# Reading an antibody interface on a 4Fe-4S ferredoxin-type protein

The starting design is an antibody Fv, a pair of heavy and light variable domains, set against a 4Fe-4S ferredoxin-type domain-containing protein. All complexes here are modeled, and the binding outcomes are predictions drawn from them. Numbering runs sequentially along each chain.

Target: MPKKRYKIEYDPQACIGAGPCAAVSPEQWYLDEQRKAHAKGGIKNKATGHEILECDEAELDEHMNAAVSCPVQVIKIFDQETGKQLV

Starting design: VH: EVQLQQSGPELEKPGASVKISCMASGYTFTNAFMNWVKQSNGKSLEWIGNIYAFNSIPRYNQKFKDKATLTVDKSSSTAYMQLKSLTSEDSAVYYCARMDVSEGYYGVLDYWGQGTSVTVSS VL: DIVMTQSPATLSVTPGDRVSLSCRASQSVKKKFHWYQQKSHESPRLLIKYASESVIPSRFSGSGSGSDFTLSINSVEPEDVGVYYCQNVRGLIFTFGSGTKLEIK

The two are predicted to dock like this:
């Protein structure tokens, strides 16, 4: 199956528990019991400790909104076709 | 009451720079993005970019990334847009427009400044 | 990348008419679609958000979804003269339609 176009990388250790990324994009993001944000379906990368998710264009705007609305820059999004970092 | 008060009209020579201000009141400045919009020929609207007042990080329409610089001063609740290397094509009315952070996904521009006219002489 | 096509460019009406203004997006924008009114010598004013939610109860209503949207005025008044713009956001890029000028015959 083709690889999805966009990669979301999130550092949960940098999360401050404020929650705006979950609040502004609740269909894709949630808070756990320790008030740490997570993207639904994210998978932990053992080498970095970061959570990784891939998505298509249909979900991209919700992830981009979460990234730019977060007070700290802990969510990064890459276009895997161009190699560009979008946020 | 939310108000966005922009600086007055500008008349400049080609090649100069201008800095337009947008002073916000009536809401928590850091809870919103400030957007900038160019209106050409009294009708055509183009989004220039926005800046999140909390973290001061701007984003630009690719068309304007080499023309405009967006900044904020949190202490005065004021957003700024600097336009550089002015040409006659930059003659327009420029608006600031607020987007509450909760509206970031939908892109709602709920309050607008009164506009700042920029005229670049030929 | 979104192209917003507004029609008609100018709409000449008589007070009391029911009118509809159209805006088409080149791709689906779901409900990330809003309408603004700009009267002569004024800044734009938000009229409808989320395709159909009126900001102030009024003679204006919005409808549509996906890519085809309509602004309706159920009984035009002389104070409704102005230019009406549609706007969306996709990929965090904001796009405006070219506007429909509403005028009284």
């Amino acid at each position: 199956m083709p690889k999805k176009r966009y990669k979301i990388e999130y550092d949960p250790q940098a999360c401050i528990g404020a929650g705006p990324c979950a609040a502004v994009s609740p269909e894709q993001w949630y808070l756990d019991e320790q008030r740490k944000a997570h993207a639904k379906g994210g998978i932990k990368n053992k080498a970095t400790g970061h959570e990784i998710l891939e998505c298509d264009e249909a979900e991209l705007d919700e992830h981009m909104n979460a990234a730019v609305s977060c007070p700290v820059q802990v969510i990064k999004i890459f276009d895997q076709e161009t190699g560009k970092q979008l946020v | 009451e939310v108000q966005l008060q922009q600086s007055g009209p500008e008349l400049e020579k080609p090649g100069a720079s201008v800095k337009i201000s947008c002073m916000a009141s009536g809401y928590t400045f850091t809870n919103a993005f400030m957007n900038w919009v160019k209106q050409s020929n009294g009708k055509s609207l183009e989004w220039i970019g926005n800046i999140y007042a909390f973290n001061s990080i701007p984003r630009y329409n690719q068309k304007f990334k080499d023309k405009a610089t967006l900044t904020v001063d949190k202490s005065s609740s004021t957003a700024y847009m600097q336009l550089k290397s002015l040409t006659s094509e930059d003659s327009a009315v420029y608006y600031c427009a607020r987007m509450d952070v909760s509206e970031g996904y939908y892109g709602v521009l709920d309050y607008w400044g009164q506009g700042t006219s920029v005229t670049v002489s030929s | 990348d979104i192209v917003m096509t507004q029609s008609p460019a100018t709409l000449s009406v008589t007070p009391g008419d029911r009118v509809s203004l159209s805006c088409r997006a080149s791709q689906s924008v779901k409900k990330k679609f809003h309408w603004y009114q700009q009267k002569s010598h004024e800044s734009p004013r938000l009229l409808i958000k989320y395709a159909s939610e009126s900001v102030i109860p009024s003679r204006f209503s919005g409808s549509g979804s996906g890519s085809d949207f309509t602004l309706s005025i159920n009984s035009v008044e002389p104070e409704d003269v102005g230019v009406y713009y549609c706007q969306n956001v996709r990929g965090l890029i904001f796009t405006f339609g070219s506007g429909t000028k509403l005028e009284i015959k």

The Fv sits along a target helix and the loop after it. Light K32 and R90 form salt bridges with target D61 and E57, respectively, while light L92 rests against target M64 and V68. Heavy Y105 lies over target D61, E62 and N65. Heavy F33, Y52, R59 and V101 gather around target V68 and S69, and heavy F54 and I57 reach target P71 and Q73.

Each candidate carries one mutation and is compared with the parent, the best design so far.

## 1. Heavy position 33

Changing F to L at heavy position 33 makes the design rank far worse. The parent's ring lies against target V68, whereas the leucine candidate cannot be placed reliably. Leucine is also hydrophobic, so the ring's size and flat shape probably matter.

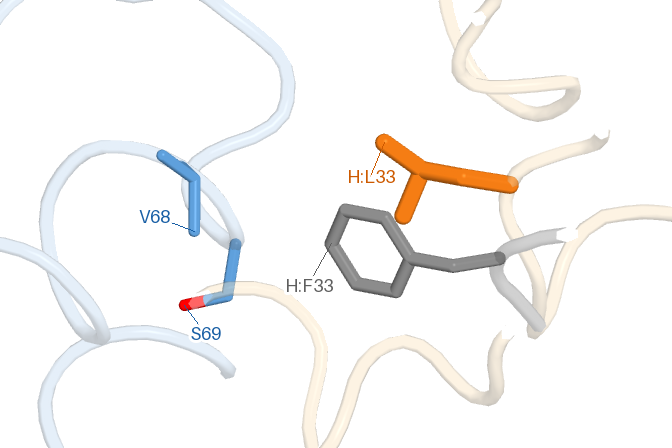
Heavy F to L at position 33 near target V68 and S69, with the old side chain gray, the new one orange and target residues blue. The close-ups each come from a single predicted structure, whose polar contacts are dashed; some don't hold up in repeat predictions, and the text doesn't count them.

## 2. Light position 92

With L to I at light position 92, the ranking is essentially unchanged. Both side chains cover target M64 and V68. Elsewhere, heavy Y105 loses contacts while heavy F33, Y52 and N55 gain some, to no net benefit. The parent stays.

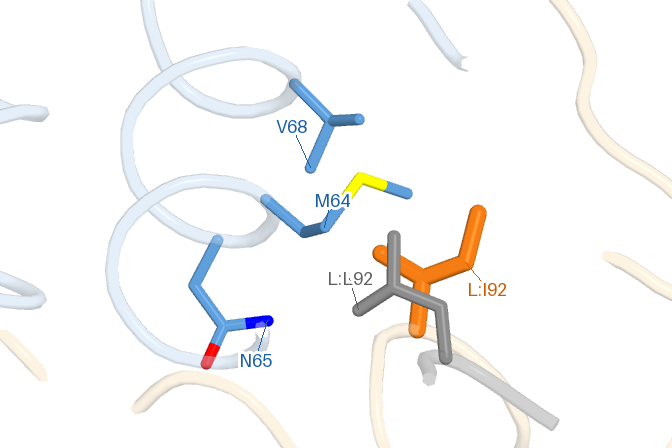
Light L to I at position 92, with target M64, N65 and V68.

## 3. Heavy position 104

G to D at heavy position 104 is strongly disfavored by the calculation. The glycine only grazes target N65, and aspartate yields no dependable pose. Added bulk, negative charge near an acidic helix, or lost backbone freedom could each be responsible.

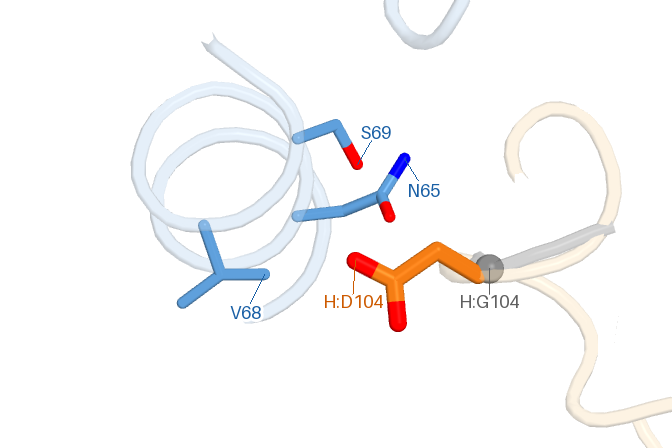
Heavy G to D at position 104, laid onto the parent's pose, with target N65, V68 and S69.

## 4. Heavy position 104

G to S at heavy position 104 is predicted to bind worse, and its placement is uncertain too. Serine is small and neutral, so charge alone cannot explain both results. The loop may need glycine's flexibility or compactness beside target N65.

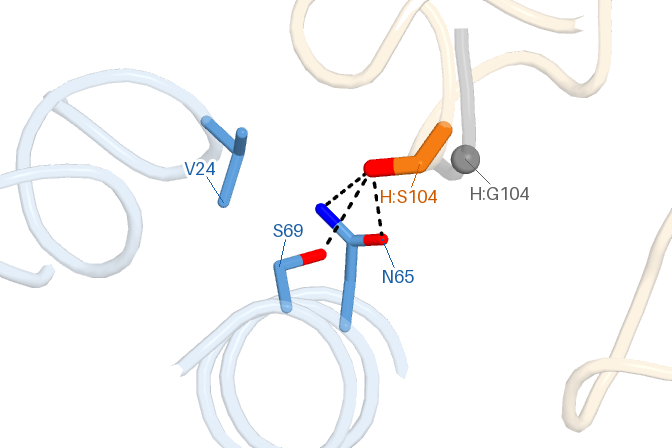
Heavy G to S at position 104, with target V24, N65 and S69.

## 5. Light position 92

The candidate with L to G at light position 92 ranks far worse. Glycine removes the side chain covering target M64 and V68, and no trustworthy pose emerges. Since isoleucine is tolerated, hydrophobic bulk seems to be the requirement.

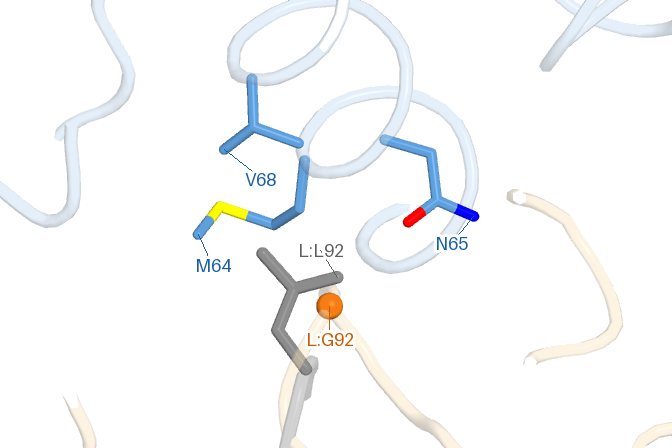
Light L to G at position 92, with target M64, N65 and V68.

## 6. Heavy position 103

E to R at heavy position 103 is favored by the calculation and becomes the parent. Neither residue touches the target consistently. Heavy F33 gains target S69, and heavy Y52 and N55 hydrogen-bond to the backbone of target S69 and P71, respectively. Heavy Y105 lets go of target D61, E62 and N65.

Candidate 2 shows the same rearrangement without improving, so these contacts do not explain the gain. Longer-range attraction to the acidic helix is one possibility.

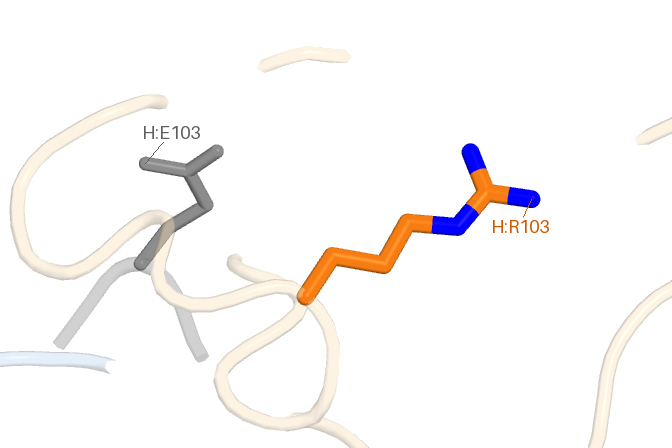
Heavy E to R at position 103, with the old binder laid onto the new pose and no target residue close enough to draw.

## 7. Heavy position 52

Predicted binding is far worse with Y to N at heavy position 52. Tyrosine both presses against target S69 and hydrogen-bonds to its backbone; with asparagine, the pose is unresolved. Asparagine can form hydrogen bonds but probably lacks the reach and surface needed here.

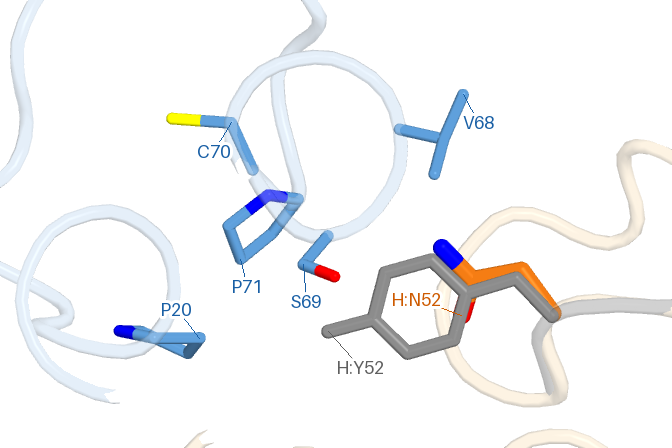
Heavy Y to N at position 52, laid onto the parent's pose, with target P20 and V68 through P71.

## 8. Heavy position 54

F to I at heavy position 54 ranks better and is carried forward. Both residues lean on target P71, so the contacts offer no clear explanation. A compact, branched side chain may fit the proline ring more comfortably.

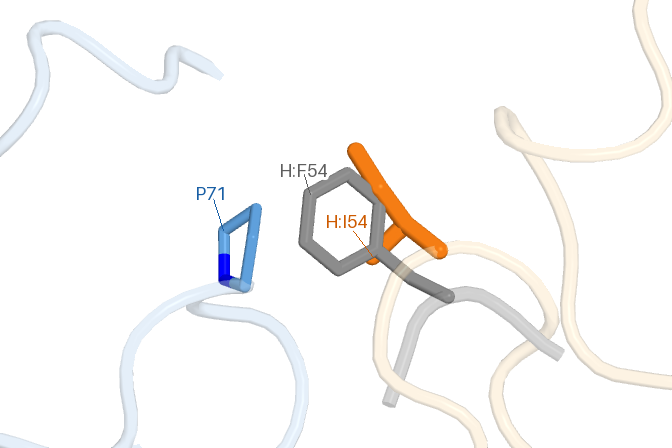
Heavy F to I at position 54, with target P71.

## 9. Heavy position 105

Y to F at heavy position 105 leaves the ranking about level, and the parent is retained. In this parent the tyrosine merely brushes target V24, as does phenylalanine. Its hydroxyl appears dispensable.

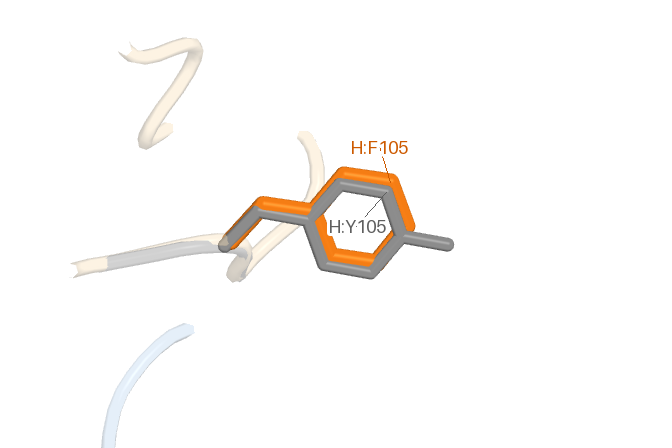
Heavy Y to F at position 105, with no target residue close enough to draw.

## 10. Light position 91

G to L at light position 91 is predicted to bind better, making this candidate the parent. Glycine offers only a backbone hydrogen bond to target D61. Leucine keeps it and adds packing against target L60, D61 and M64. That extra surface plausibly outweighs the loss of light K30's hydrogen bond to the backbone of target A58.

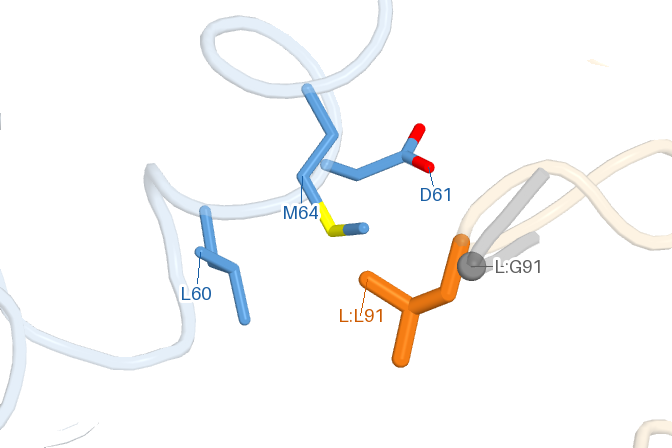
Light G to L at position 91, with target L60, D61 and M64.

## 11. Light position 33

The calculation is indifferent to F to L at light position 33, so the parent stands. Neither side chain has a lasting target contact, which may be why this swap is tolerated here but not at heavy position 33.

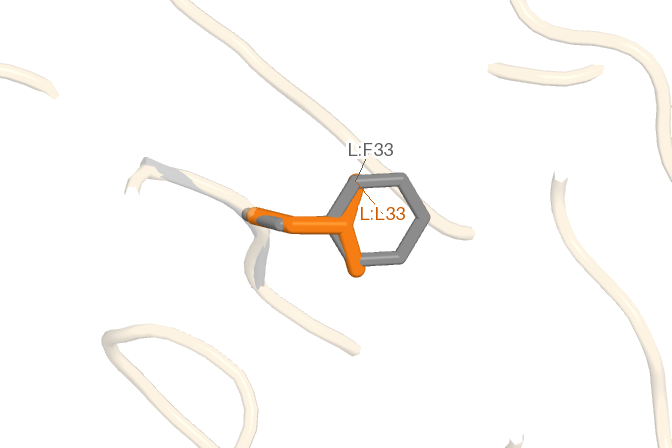
Light F to L at position 33, with no target residue close enough to draw.

## 12. Heavy position 55

N to K at heavy position 55 ranks far worse. Asparagine hydrogen-bonds to the backbone of target P71, while lysine just skims target G17 in a different pose. The short amide may help hold the Fv in register in a way that a long, charged side chain cannot.

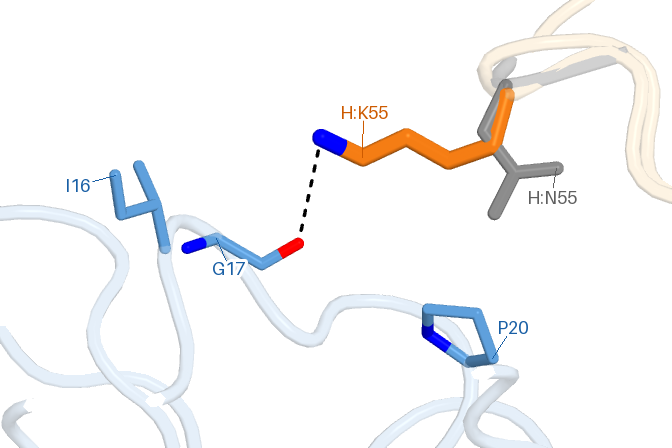
Heavy N to K at position 55, with the old binder laid onto the new pose and target I16, G17 and P20 drawn.

## 13. Light position 91

L to R at light position 91 ranks about the same and is not adopted. Arginine keeps the backbone bond to target D61 and packing on target L60, but gives up target M64. It adds salt bridges to target E57 and D61 and a hydrogen bond to the backbone of the former.

Light K30 gains bonds to target A58 and E62, while light K32 loses its bridge to target D61. The gains and losses apparently cancel.

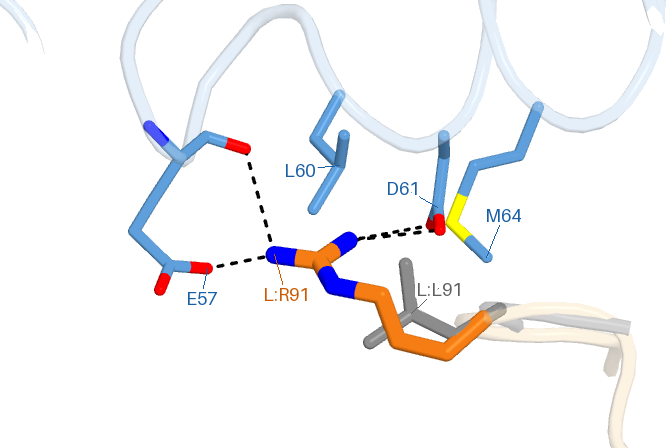
Light L to R at position 91, with target E57, L60, D61 and M64.

## 14. Light position 91

Predicted binding hardly moves with L to I at light position 91, and leucine stays. Isoleucine preserves the packing against target L60 and D61 and the backbone hydrogen bond, but misses target M64. That last contact seems optional from this position.

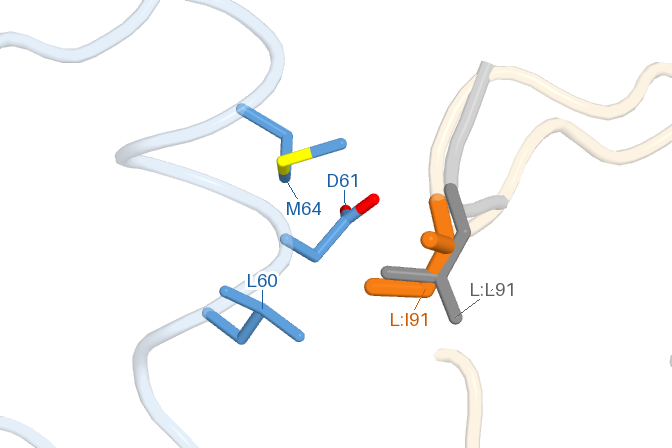
Light L to I at position 91, with target L60, D61 and M64.

## 15. Heavy position 56

S to G at heavy position 56 is neither favored nor disfavored, leaving the parent in place. Neither residue engages the target steadily, and the loop seems to tolerate the added flexibility.

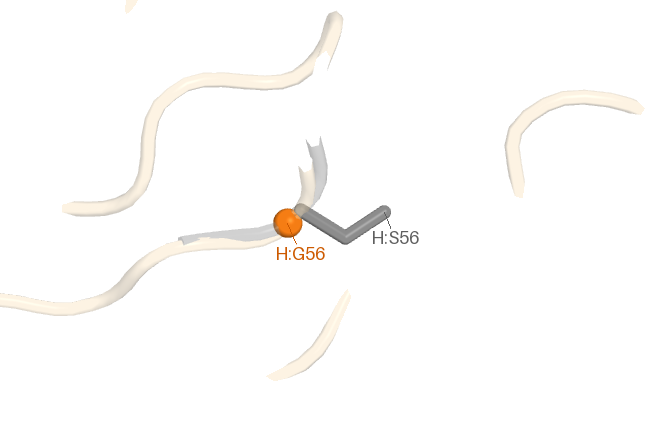
Heavy S to G at position 56, with no target residue close enough to draw.

## 16. Light position 91

The calculation disfavors L to P at light position 91. Proline still meets target D61 and M64 but loses target L60. Lacking a backbone NH, it also cannot donate the hydrogen bond to target D61 that the other residues tried here make.

Light K32 and R90 lose their salt bridges, and light L92 leaves target V68. New contacts from heavy Y52, heavy R59 and light K30 apparently do not compensate.

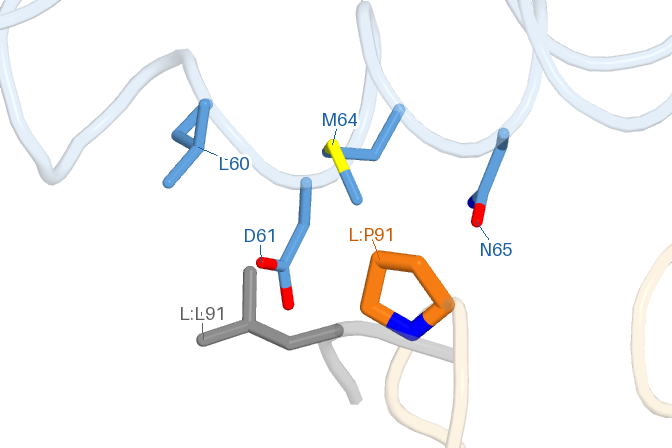
Light L to P at position 91, with target L60, D61, M64 and N65.

## 17. Heavy position 59

With R to K at heavy position 59, the candidate is predicted to bind far worse. Arginine lies against target V68; lysine only glances off target V68, C70 and P71. The pose shifts, moving heavy F33 and Y52 toward target P20 and costing the former its contacts with target V68 and S69 and the latter its hydrogen bond. Charge is conserved, so arginine's broad, flat end group is probably what counts.

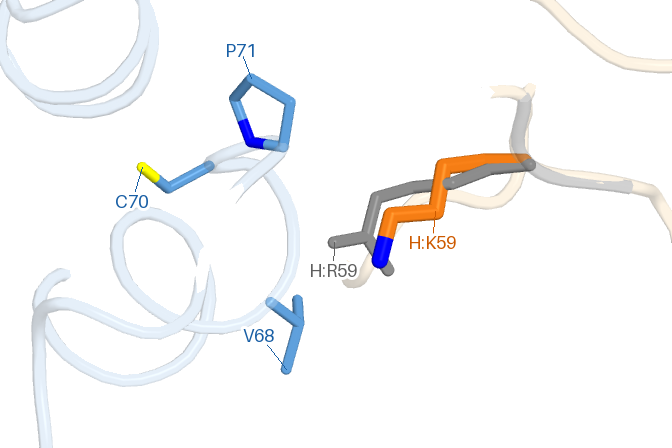
Heavy R to K at position 59, with the old binder laid onto the new pose and target V68, C70 and P71 drawn.

## What this target wants

The best design is candidate 10, which ranks far better than the start and has a confidently modeled interface. It carries heavy E to R at position 103, heavy F to I at position 54 and light G to L at position 91.

Final design: VH: EVQLQQSGPELEKPGASVKISCMASGYTFTNAFMNWVKQSNGKSLEWIGNIYAINSIPRYNQKFKDKATLTVDKSSSTAYMQLKSLTSEDSAVYYCARMDVSRGYYGVLDYWGQGTSVTVSS VL: DIVMTQSPATLSVTPGDRVSLSCRASQSVKKKFHWYQQKSHESPRLLIKYASESVIPSRFSGSGSGSDFTLSINSVEPEDVGVYYCQNVRLLIFTFGSGTKLEIK

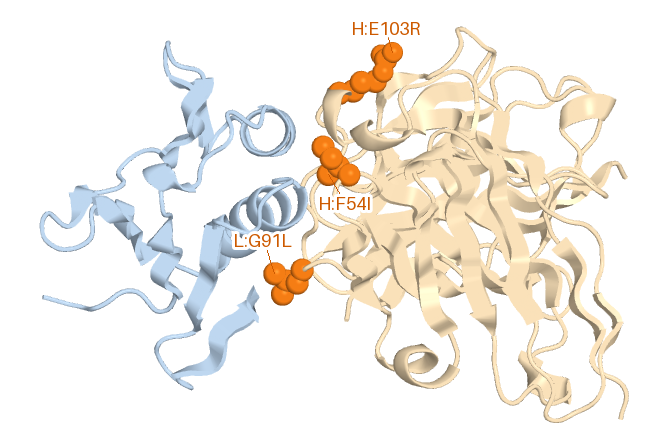
The whole final complex, with the target pale blue, the binder pale orange and side chains that differ from the start as orange spheres.

Around target V68 and S69, the predictions favor large, flat groups: heavy F33, Y52 and R59. At target P71, they favor hydrophobic heavy I54 beside the hydrogen-bonding amide of heavy N55. Heavy I57, V101 and Y106 also contribute contacts, though none is varied here.

Along the helix, the predictions favor a branched hydrophobic residue at light 92, covering target M64 and V68. Light 91 does best with a substantial side chain against target L60 and a backbone NH for target D61; leucine, isoleucine and arginine all serve. Light K32 and R90 complement target D61 and E57, and arginine is preferred to glutamate at heavy 103.

The changes to avoid are smaller side chains at heavy 33 and 52, lysine at heavy 55 or 59, glycine at light 92, proline at light 91, and serine or aspartate in place of heavy G104.